Researcher: The target is a bacterial transcriptional regulator, possibly a single domain of it: MKTLTVKEEEIMGYFWEKGPLFVKQLLEFYDEPRPHFNTLSTIVRGLEEKGFLHHEVFGNTYQYYAVVSRDDFKKKTLKGVISKYFNNSYLGAVSSLVKEEDISVEELKQLIREVENANK

The starting binder is a nanobody: EVQLLESGGGEVQPGGSLRLSCAASGFTLSGQMMSWYRQAPGKQREWVSVIASKGRTNYAESVKGRFTISRDNAKNTLYLQMSSLRAEDTAVYYCAKAAGIGGEPYFYWGQGTLVTVKP

The predicted pose of the binder on its target:
Amino acid sequence: MKTLTVKEEEIMGYFWEKGPLFVKQLLEFYDEPRPHFNTLSTIVRGLEEKGFLHHEVFGNTYQYYAVVSRDDFKKKTLKGVISKYFNNSYLGAVSSLVKEEDISVEELKQLIREVENANK
Amino acid sequence: EVQLLESGGGEVQPGGSLRLSCAASGFTLSGQMMSWYRQAPGKQREWVSVIASKGRTNYAESVKGRFTISRDNAKNTLYLQMSSLRAEDTAVYYCAKAAGIGGEPYFYWGQGTLVTVKP
Repeated sequence: MKTLTVKEEEIMGYFWEKGPLFVKQLLEFYDEPRPHFNTLSTIVRGLEEKGFLHHEVFGNTYQYYAVVSRDDFKKKTLKGVISKYFNNSYLGAVSSLVKEEDISVEELKQLIREVENANK
Repeated sequence: EVQLLESGGGEVQPGGSLRLSCAASGFTLSGQMMSWYRQAPGKQREWVSVIASKGRTNYAESVKGRFTISRDNAKNTLYLQMSSLRAEDTAVYYCAKAAGIGGEPYFYWGQGTLVTVKP
């Protein structure tokens, strides 16, 4: 999955929350001073080229919509971090969080119980 | 003339289910991008779900995993199956179709169907 700039992630956030949008509609979510229409349109086309958006044609204009969900983006981003910094060790990453007390052992036990119950 | 008519709303307990229908006339629903929106009292209309022309679906985060958009091309009808309903899902639900004739975005809306989830 290709990486996104901060601005690109912000724009994807609008599509994930607001659904399909024309660029004119996307522009309306910005406070003044608003970005220029052409600037926003260029970024949106770039997101389509990166595979995050598709469009439908309506006359001479496009309505864009997300084809990569927020959950898929989150998962792929996490996998990238684990690949790059933990040598693909998912348990190594979890172990690191437990060692740093970002996750308690009690929280891990609860997660295991929830996973086991969901499988029933 | 494009017309959209929602039905299937009603009163339901938390955790319950409803299926909303949107009967389309004046166009063939097959191959069209269609959306559901909702509007709670005193709030702005918000997007709920979309089904794209080729069938890909997407959902607002607040309803993902609980709602399913679909269509029946033989009946020219769009559906929203709602489950695990919560009080915050109380709203008038609208189906919508975008149009771009004349170069400006335009939307056809139905009149809406009320869903009330008891607190």

Where do they meet?

Modeller: All structures and binding effects here come from computation rather than measurement. Numbering is sequential along each chain, with no antibody scheme.

The site centres on target P20 and F22, in a loop, and E56, F58 and Y65, on strands. Binder M33, W47 and V50 gather around target P20, binder A52 rests on Y65, and binder S53 hydrogen-bonds to E56. The nanobody's CDR3 loop reaches target F22, K24, Q25 and F58. Each trial edits the best design so far, called the template.

Researcher: What does G100V do in CDR3?

Modeller: It is predicted to boost binding. Glycine only grazes target F58 and G59, whereas valine packs against F22 and F58, probably covering exposed aromatic surface. Binder P105 also gains contact with target K24, while binder K64 loses a salt bridge to target D71. G100V joins the template.

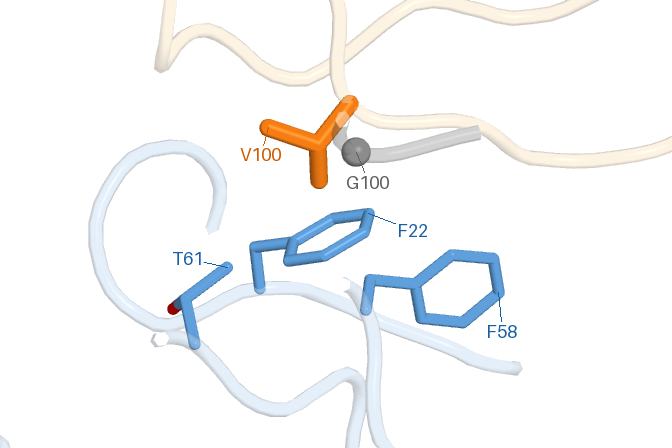
G100V beside target F22, F58 and T61, with the old side chain gray, the new one orange and target residues blue. Throughout, dashed lines are the polar contacts of just the one model drawn; only those that persist from model to model count as bonds in the text.

Researcher: And M33Q, in CDR1?

Modeller: The modelled interaction gets much weaker. Methionine lies against target P20, E56 and Y65, but the glutamine variant cannot be placed reliably. A polar amide may be a poor match for this largely nonpolar spot. The template keeps methionine.

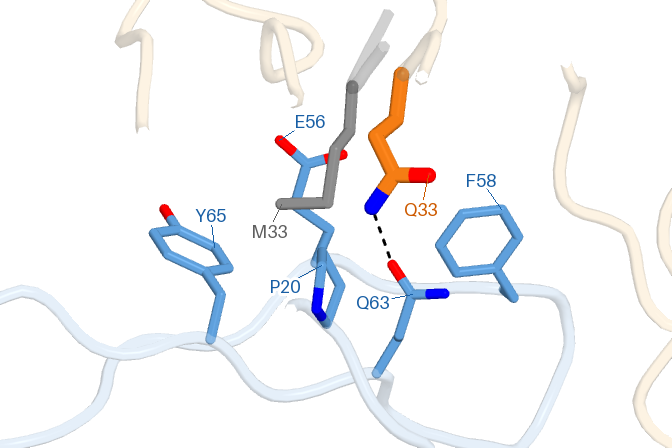
M33Q with target P20, E56, F58, Q63 and Y65.

Researcher: How does P105D fare in CDR3?

Modeller: It is predicted to diminish binding sharply and is dropped. Proline contacts target F22, K24 and Q25, while aspartate leaves the binding arrangement uncertain. Despite the nearby lysine, putting a charge against the F22 ring is likely to be costly.

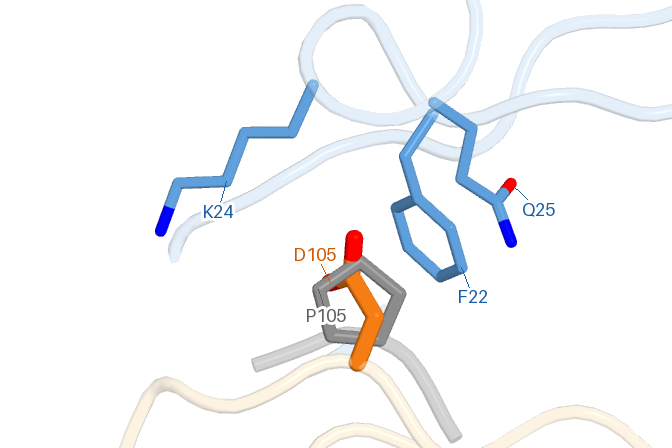
P105D with target F22, K24 and Q25.

Researcher: What about A98E/A99I/P105Q, all in that loop?

Modeller: Predicted binding falls steeply, so the template stands. In it, binder A98 sits against target F22 and F58, A99 skims both, and P105 also covers F22. The variant yields no dependable complex. Polar groups beside those rings are a plausible cause, but no single edit can be blamed.

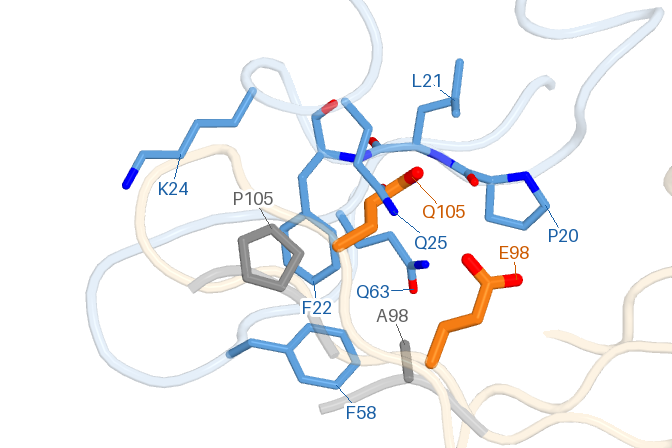
P105Q and A98E laid onto the template's pose, with target residues including F22, K24, Q25 and F58.

Researcher: In CDR2, what follows from R56E?

Modeller: The modelled interaction gets stronger. Arginine leans on target V67. Glutamate keeps that contact, packs against target H54 and hydrogen-bonds to H54 and Y65, whose side chains can both donate to a carboxylate. Those bonds probably outweigh the loss of binder P105's contact with target K24. The edit is carried forward, so both chains now have an E56.

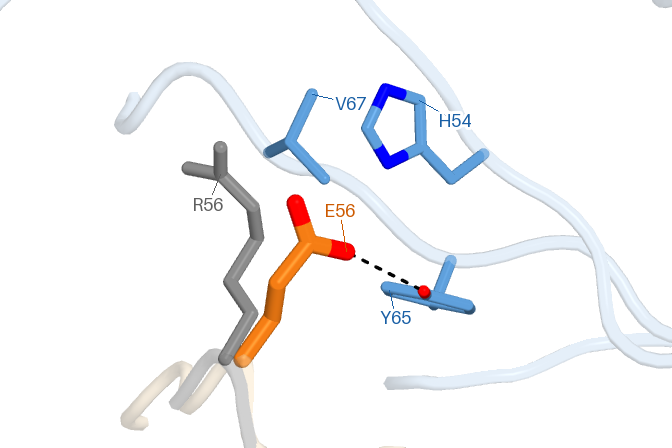
R56E with target H54, Y65 and V67.

Researcher: What happens with A52G/E56I/A99S, spanning CDR2 and CDR3?

Modeller: The combination is predicted to diminish binding and is set aside. Glycine gives up alanine's packing on target Y65, and isoleucine contacts target V67 but cannot hydrogen-bond to H54 or Y65. Serine at 99 stays as marginal as alanine. New packing by binder M33, W47 and V50 apparently fails to make up the losses, though the three edits cannot be separated here.

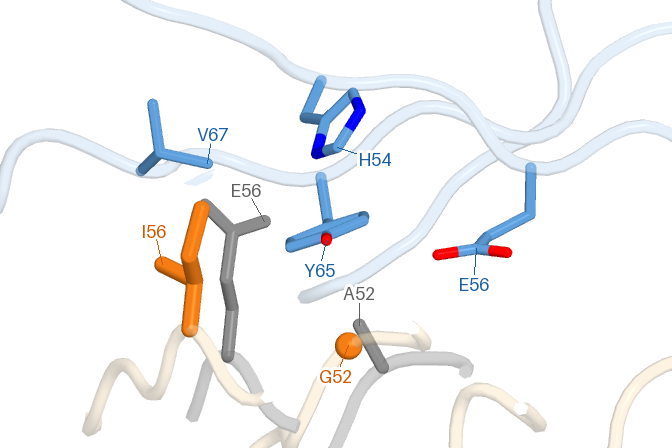
E56I and A52G with target H54, E56, Y65 and V67.

Researcher: And G103D, in CDR3?

Modeller: Predicted binding is essentially unchanged. Either residue hydrogen-bonds to target K24 through its backbone, so the added carboxylate seems to contribute little. Glycine stays.

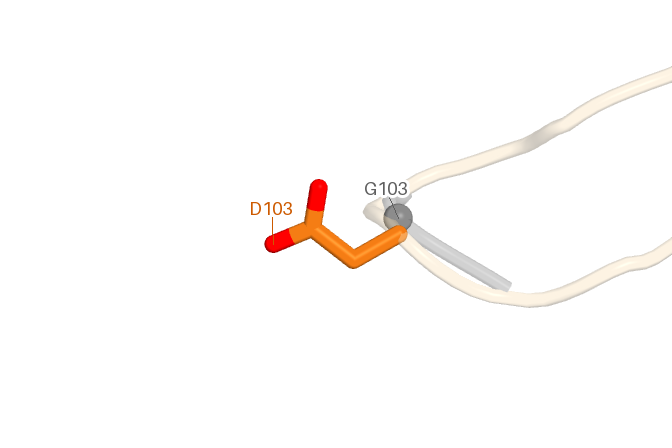
G103D, with no target residue near enough to be drawn.

Researcher: What does S53W do in CDR2?

Modeller: It makes the modelled interaction far weaker. Serine hydrogen-bonds to target E56 through both backbone and side chain, while tryptophan merely rests against it. The large ring may not fit where those bonds form. The template retains serine.

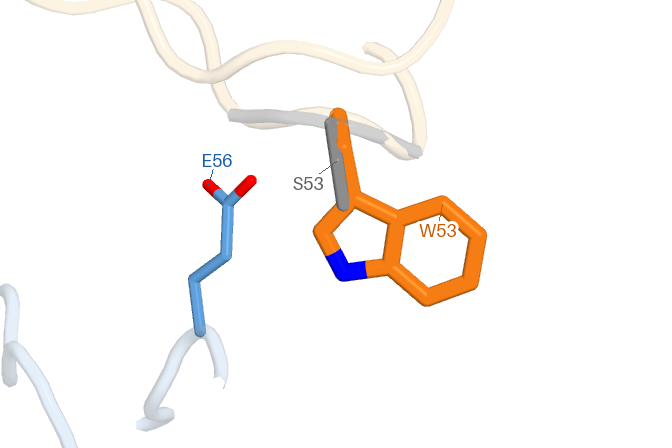
S53W with target E56.

Researcher: How about E104Y, in CDR3?

Modeller: This edit is predicted to diminish binding and is not kept. Glutamate forms a salt bridge with target K24, which tyrosine only brushes. Losing the charge pair is the likely cost.

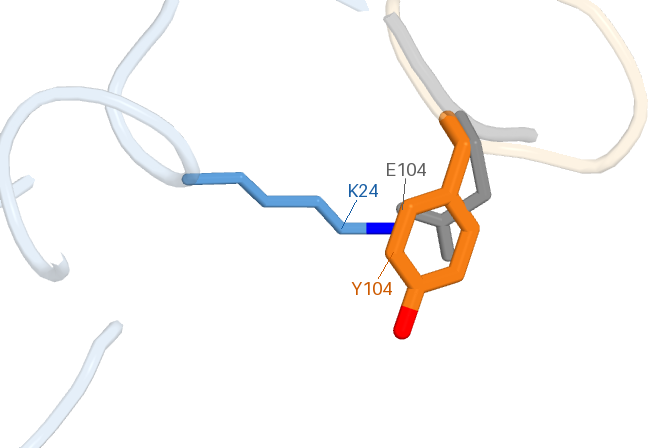
E104Y with target K24.

Researcher: Back in CDR2, what about S53F?

Modeller: Binding is predicted to be greatly diminished, so serine remains. The backbone hydrogen bond to target E56 survives, but the side-chain bond disappears. Either the missing hydroxyl or the ring's bulk could matter, and this trial alone cannot distinguish them.

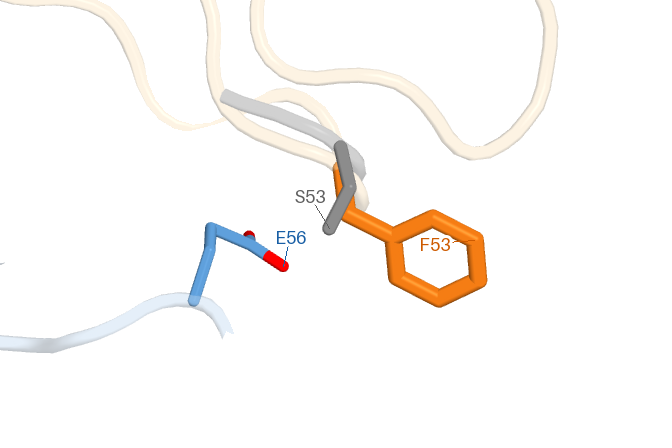
S53F with target E56.

Researcher: And S53Y/A99R/G103D together?

Modeller: The modelled interaction gets weaker, and none is retained. Tyrosine keeps the backbone bond to target E56 but trades serine's side-chain bond for packing. Arginine finds no stable partner where alanine skimmed target F22 and F58, and aspartate preserves the backbone bond to target K24. Since G103D alone is neutral, suspicion falls on the other two edits.

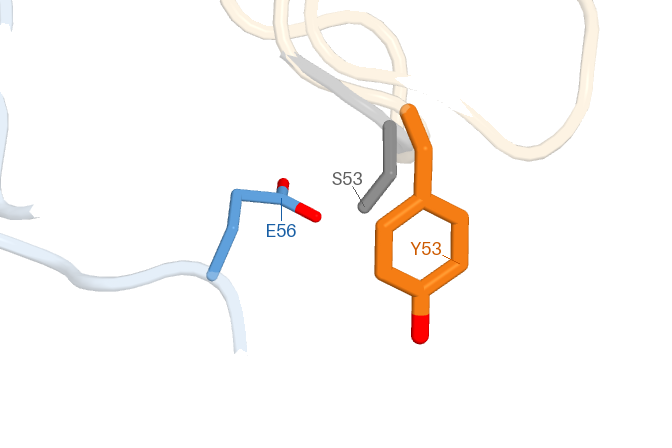
S53Y with target E56.

Researcher: What comes of N58S, in CDR2?

Modeller: It is predicted to boost binding and enters the template. Asparagine and the smaller serine both hydrogen-bond to the backbone of target A66, so the contacts do not explain the gain.

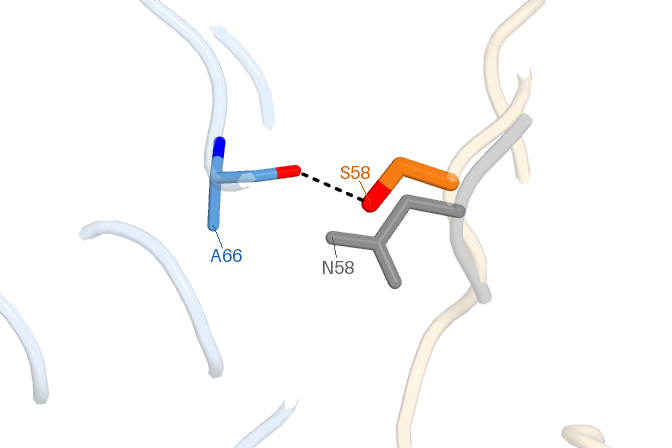
N58S with target A66.

Researcher: What does binder E56I do by itself?

Modeller: The modelled interaction weakens. Glutamate's hydrogen bonds to target H54 and Y65 vanish, and isoleucine makes only glancing contact with those residues and V67. It seems to offer too little in exchange, so glutamate stays.

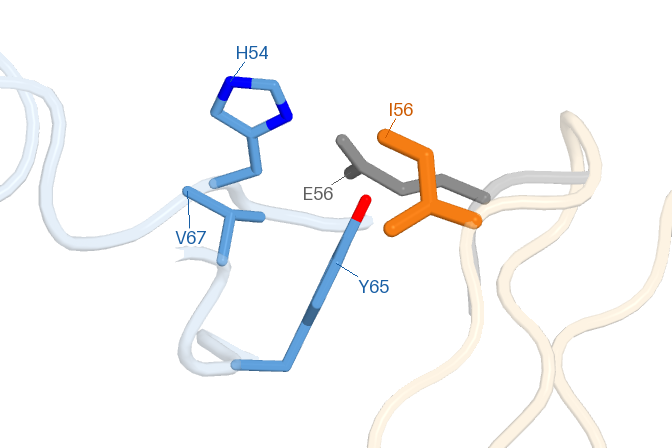
E56I with target H54, Y65 and V67.

Researcher: And S53G?

Modeller: Predicted binding holds about level, and the template keeps serine. Glycine retains only the backbone bond to target E56, while binder A98 picks up packing on target F22. The hydroxyl therefore looks dispensable, which suggests that bulk is the trouble with aromatic residues here.

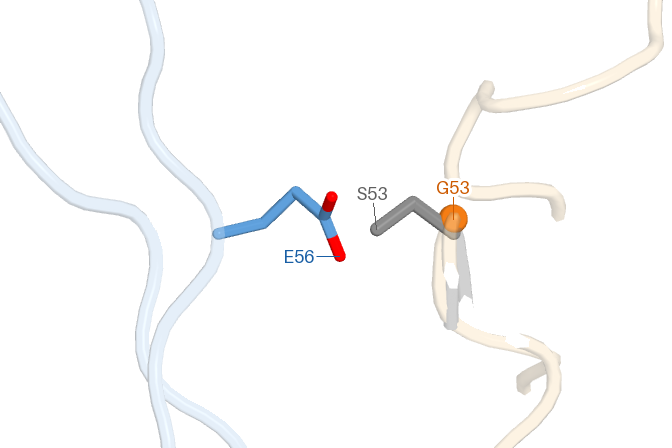
S53G with target E56.

Researcher: How does binder E56Y compare?

Modeller: The modelled interaction is about as strong as before. Tyrosine lacks glutamate's hydrogen bonds to target H54 and Y65 but lies against Y65 and V67. Binder A98 and V100 gain contacts, while S58, E61 and K64 lose some. The ring's packing may compensate in a way isoleucine's cannot. Glutamate remains in the template.

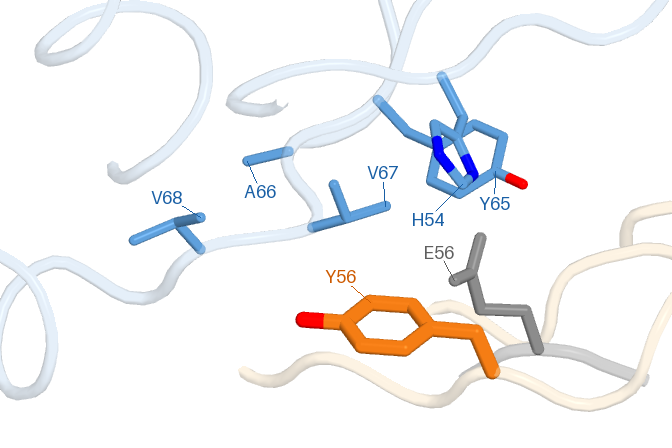
E56Y with target H54, Y65, A66, V67 and V68.

Researcher: What about M33L/P105L/F107Y, across CDR1 and CDR3?

Modeller: Together they are predicted to boost binding, and all are carried forward. Methionine at 33 contacts target E56 and Y65 in this template, and leucine reaches P20 and Q63 as well. Leucine at 105 covers target F22 and Q25 as proline does. Tyrosine at 107 keeps the ring against Q25 and adds a hydrogen bond to it.

Elsewhere, binder A98 gains packing on target F22, while binder S58, E61 and K64 lose contacts with A66, D71 and S69, respectively. Better nonpolar fit and the new bond may both help, but the credit belongs to the set.

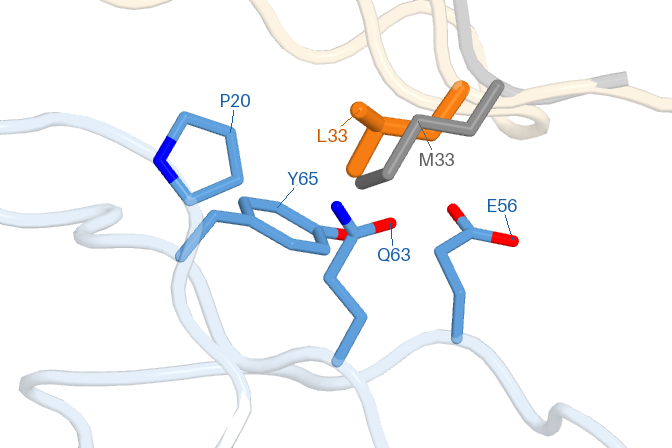
M33L with target P20, E56, Q63 and Y65.

Researcher: What does V50Y do in CDR2?

Modeller: It leaves predicted binding much the same. Valine touches target P20. Tyrosine extends to G19 and Y65 too and hydrogen-bonds to the A66 backbone, while binder L33 loses contact with target Q63. The added contacts bring no clear benefit, and valine stays.

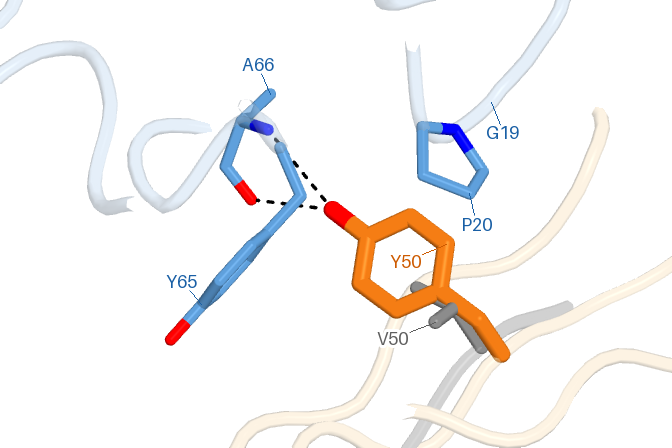
V50Y with target G19, P20, Y65 and A66.

Researcher: Which design comes out best overall?

Modeller: The one carrying M33L/R56E/N58S/G100V/P105L/F107Y. Its interface is modelled with confidence, and its predicted binding is far stronger than the starting design's. Its sequence is: EVQLLESGGGEVQPGGSLRLSCAASGFTLSGQLMSWYRQAPGKQREWVSVIASKGETSYAESVKGRFTISRDNAKNTLYLQMSSLRAEDTAVYYCAKAAVIGGELYYYWGQGTLVTVKP

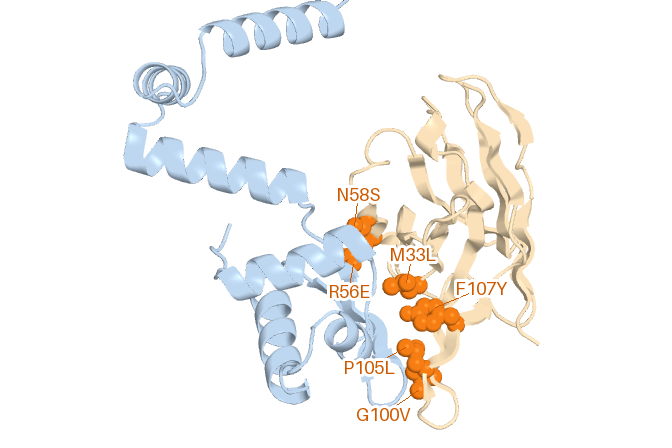
The whole final complex, with the target pale blue, the binder pale orange and side chains that differ from the start as orange spheres.

Researcher: So what does this target want from a binder?

Modeller: The predictions favor nonpolar cover for target P20, F22, F58 and Y65. Binder L33, W47, V50, A52, A98, V100 and L105 supply it, with valine at 100 supported by a single edit and the leucines only as part of a set.

Around that patch, they favor matched polar partners: binder E104 for target K24, glutamate at binder 56 for target H54 and Y65, and possibly binder Y107 for target Q25. Tyrosine does about as well as glutamate at 56. Binder 53 is best kept small, serine or glycine, with its backbone bonded to target E56, and serine is preferred over asparagine at binder 58.

They disfavor glutamine at binder 33, aspartate at 105, aromatic bulk at 53, isoleucine or arginine at 56, and tyrosine in place of the charge at 104.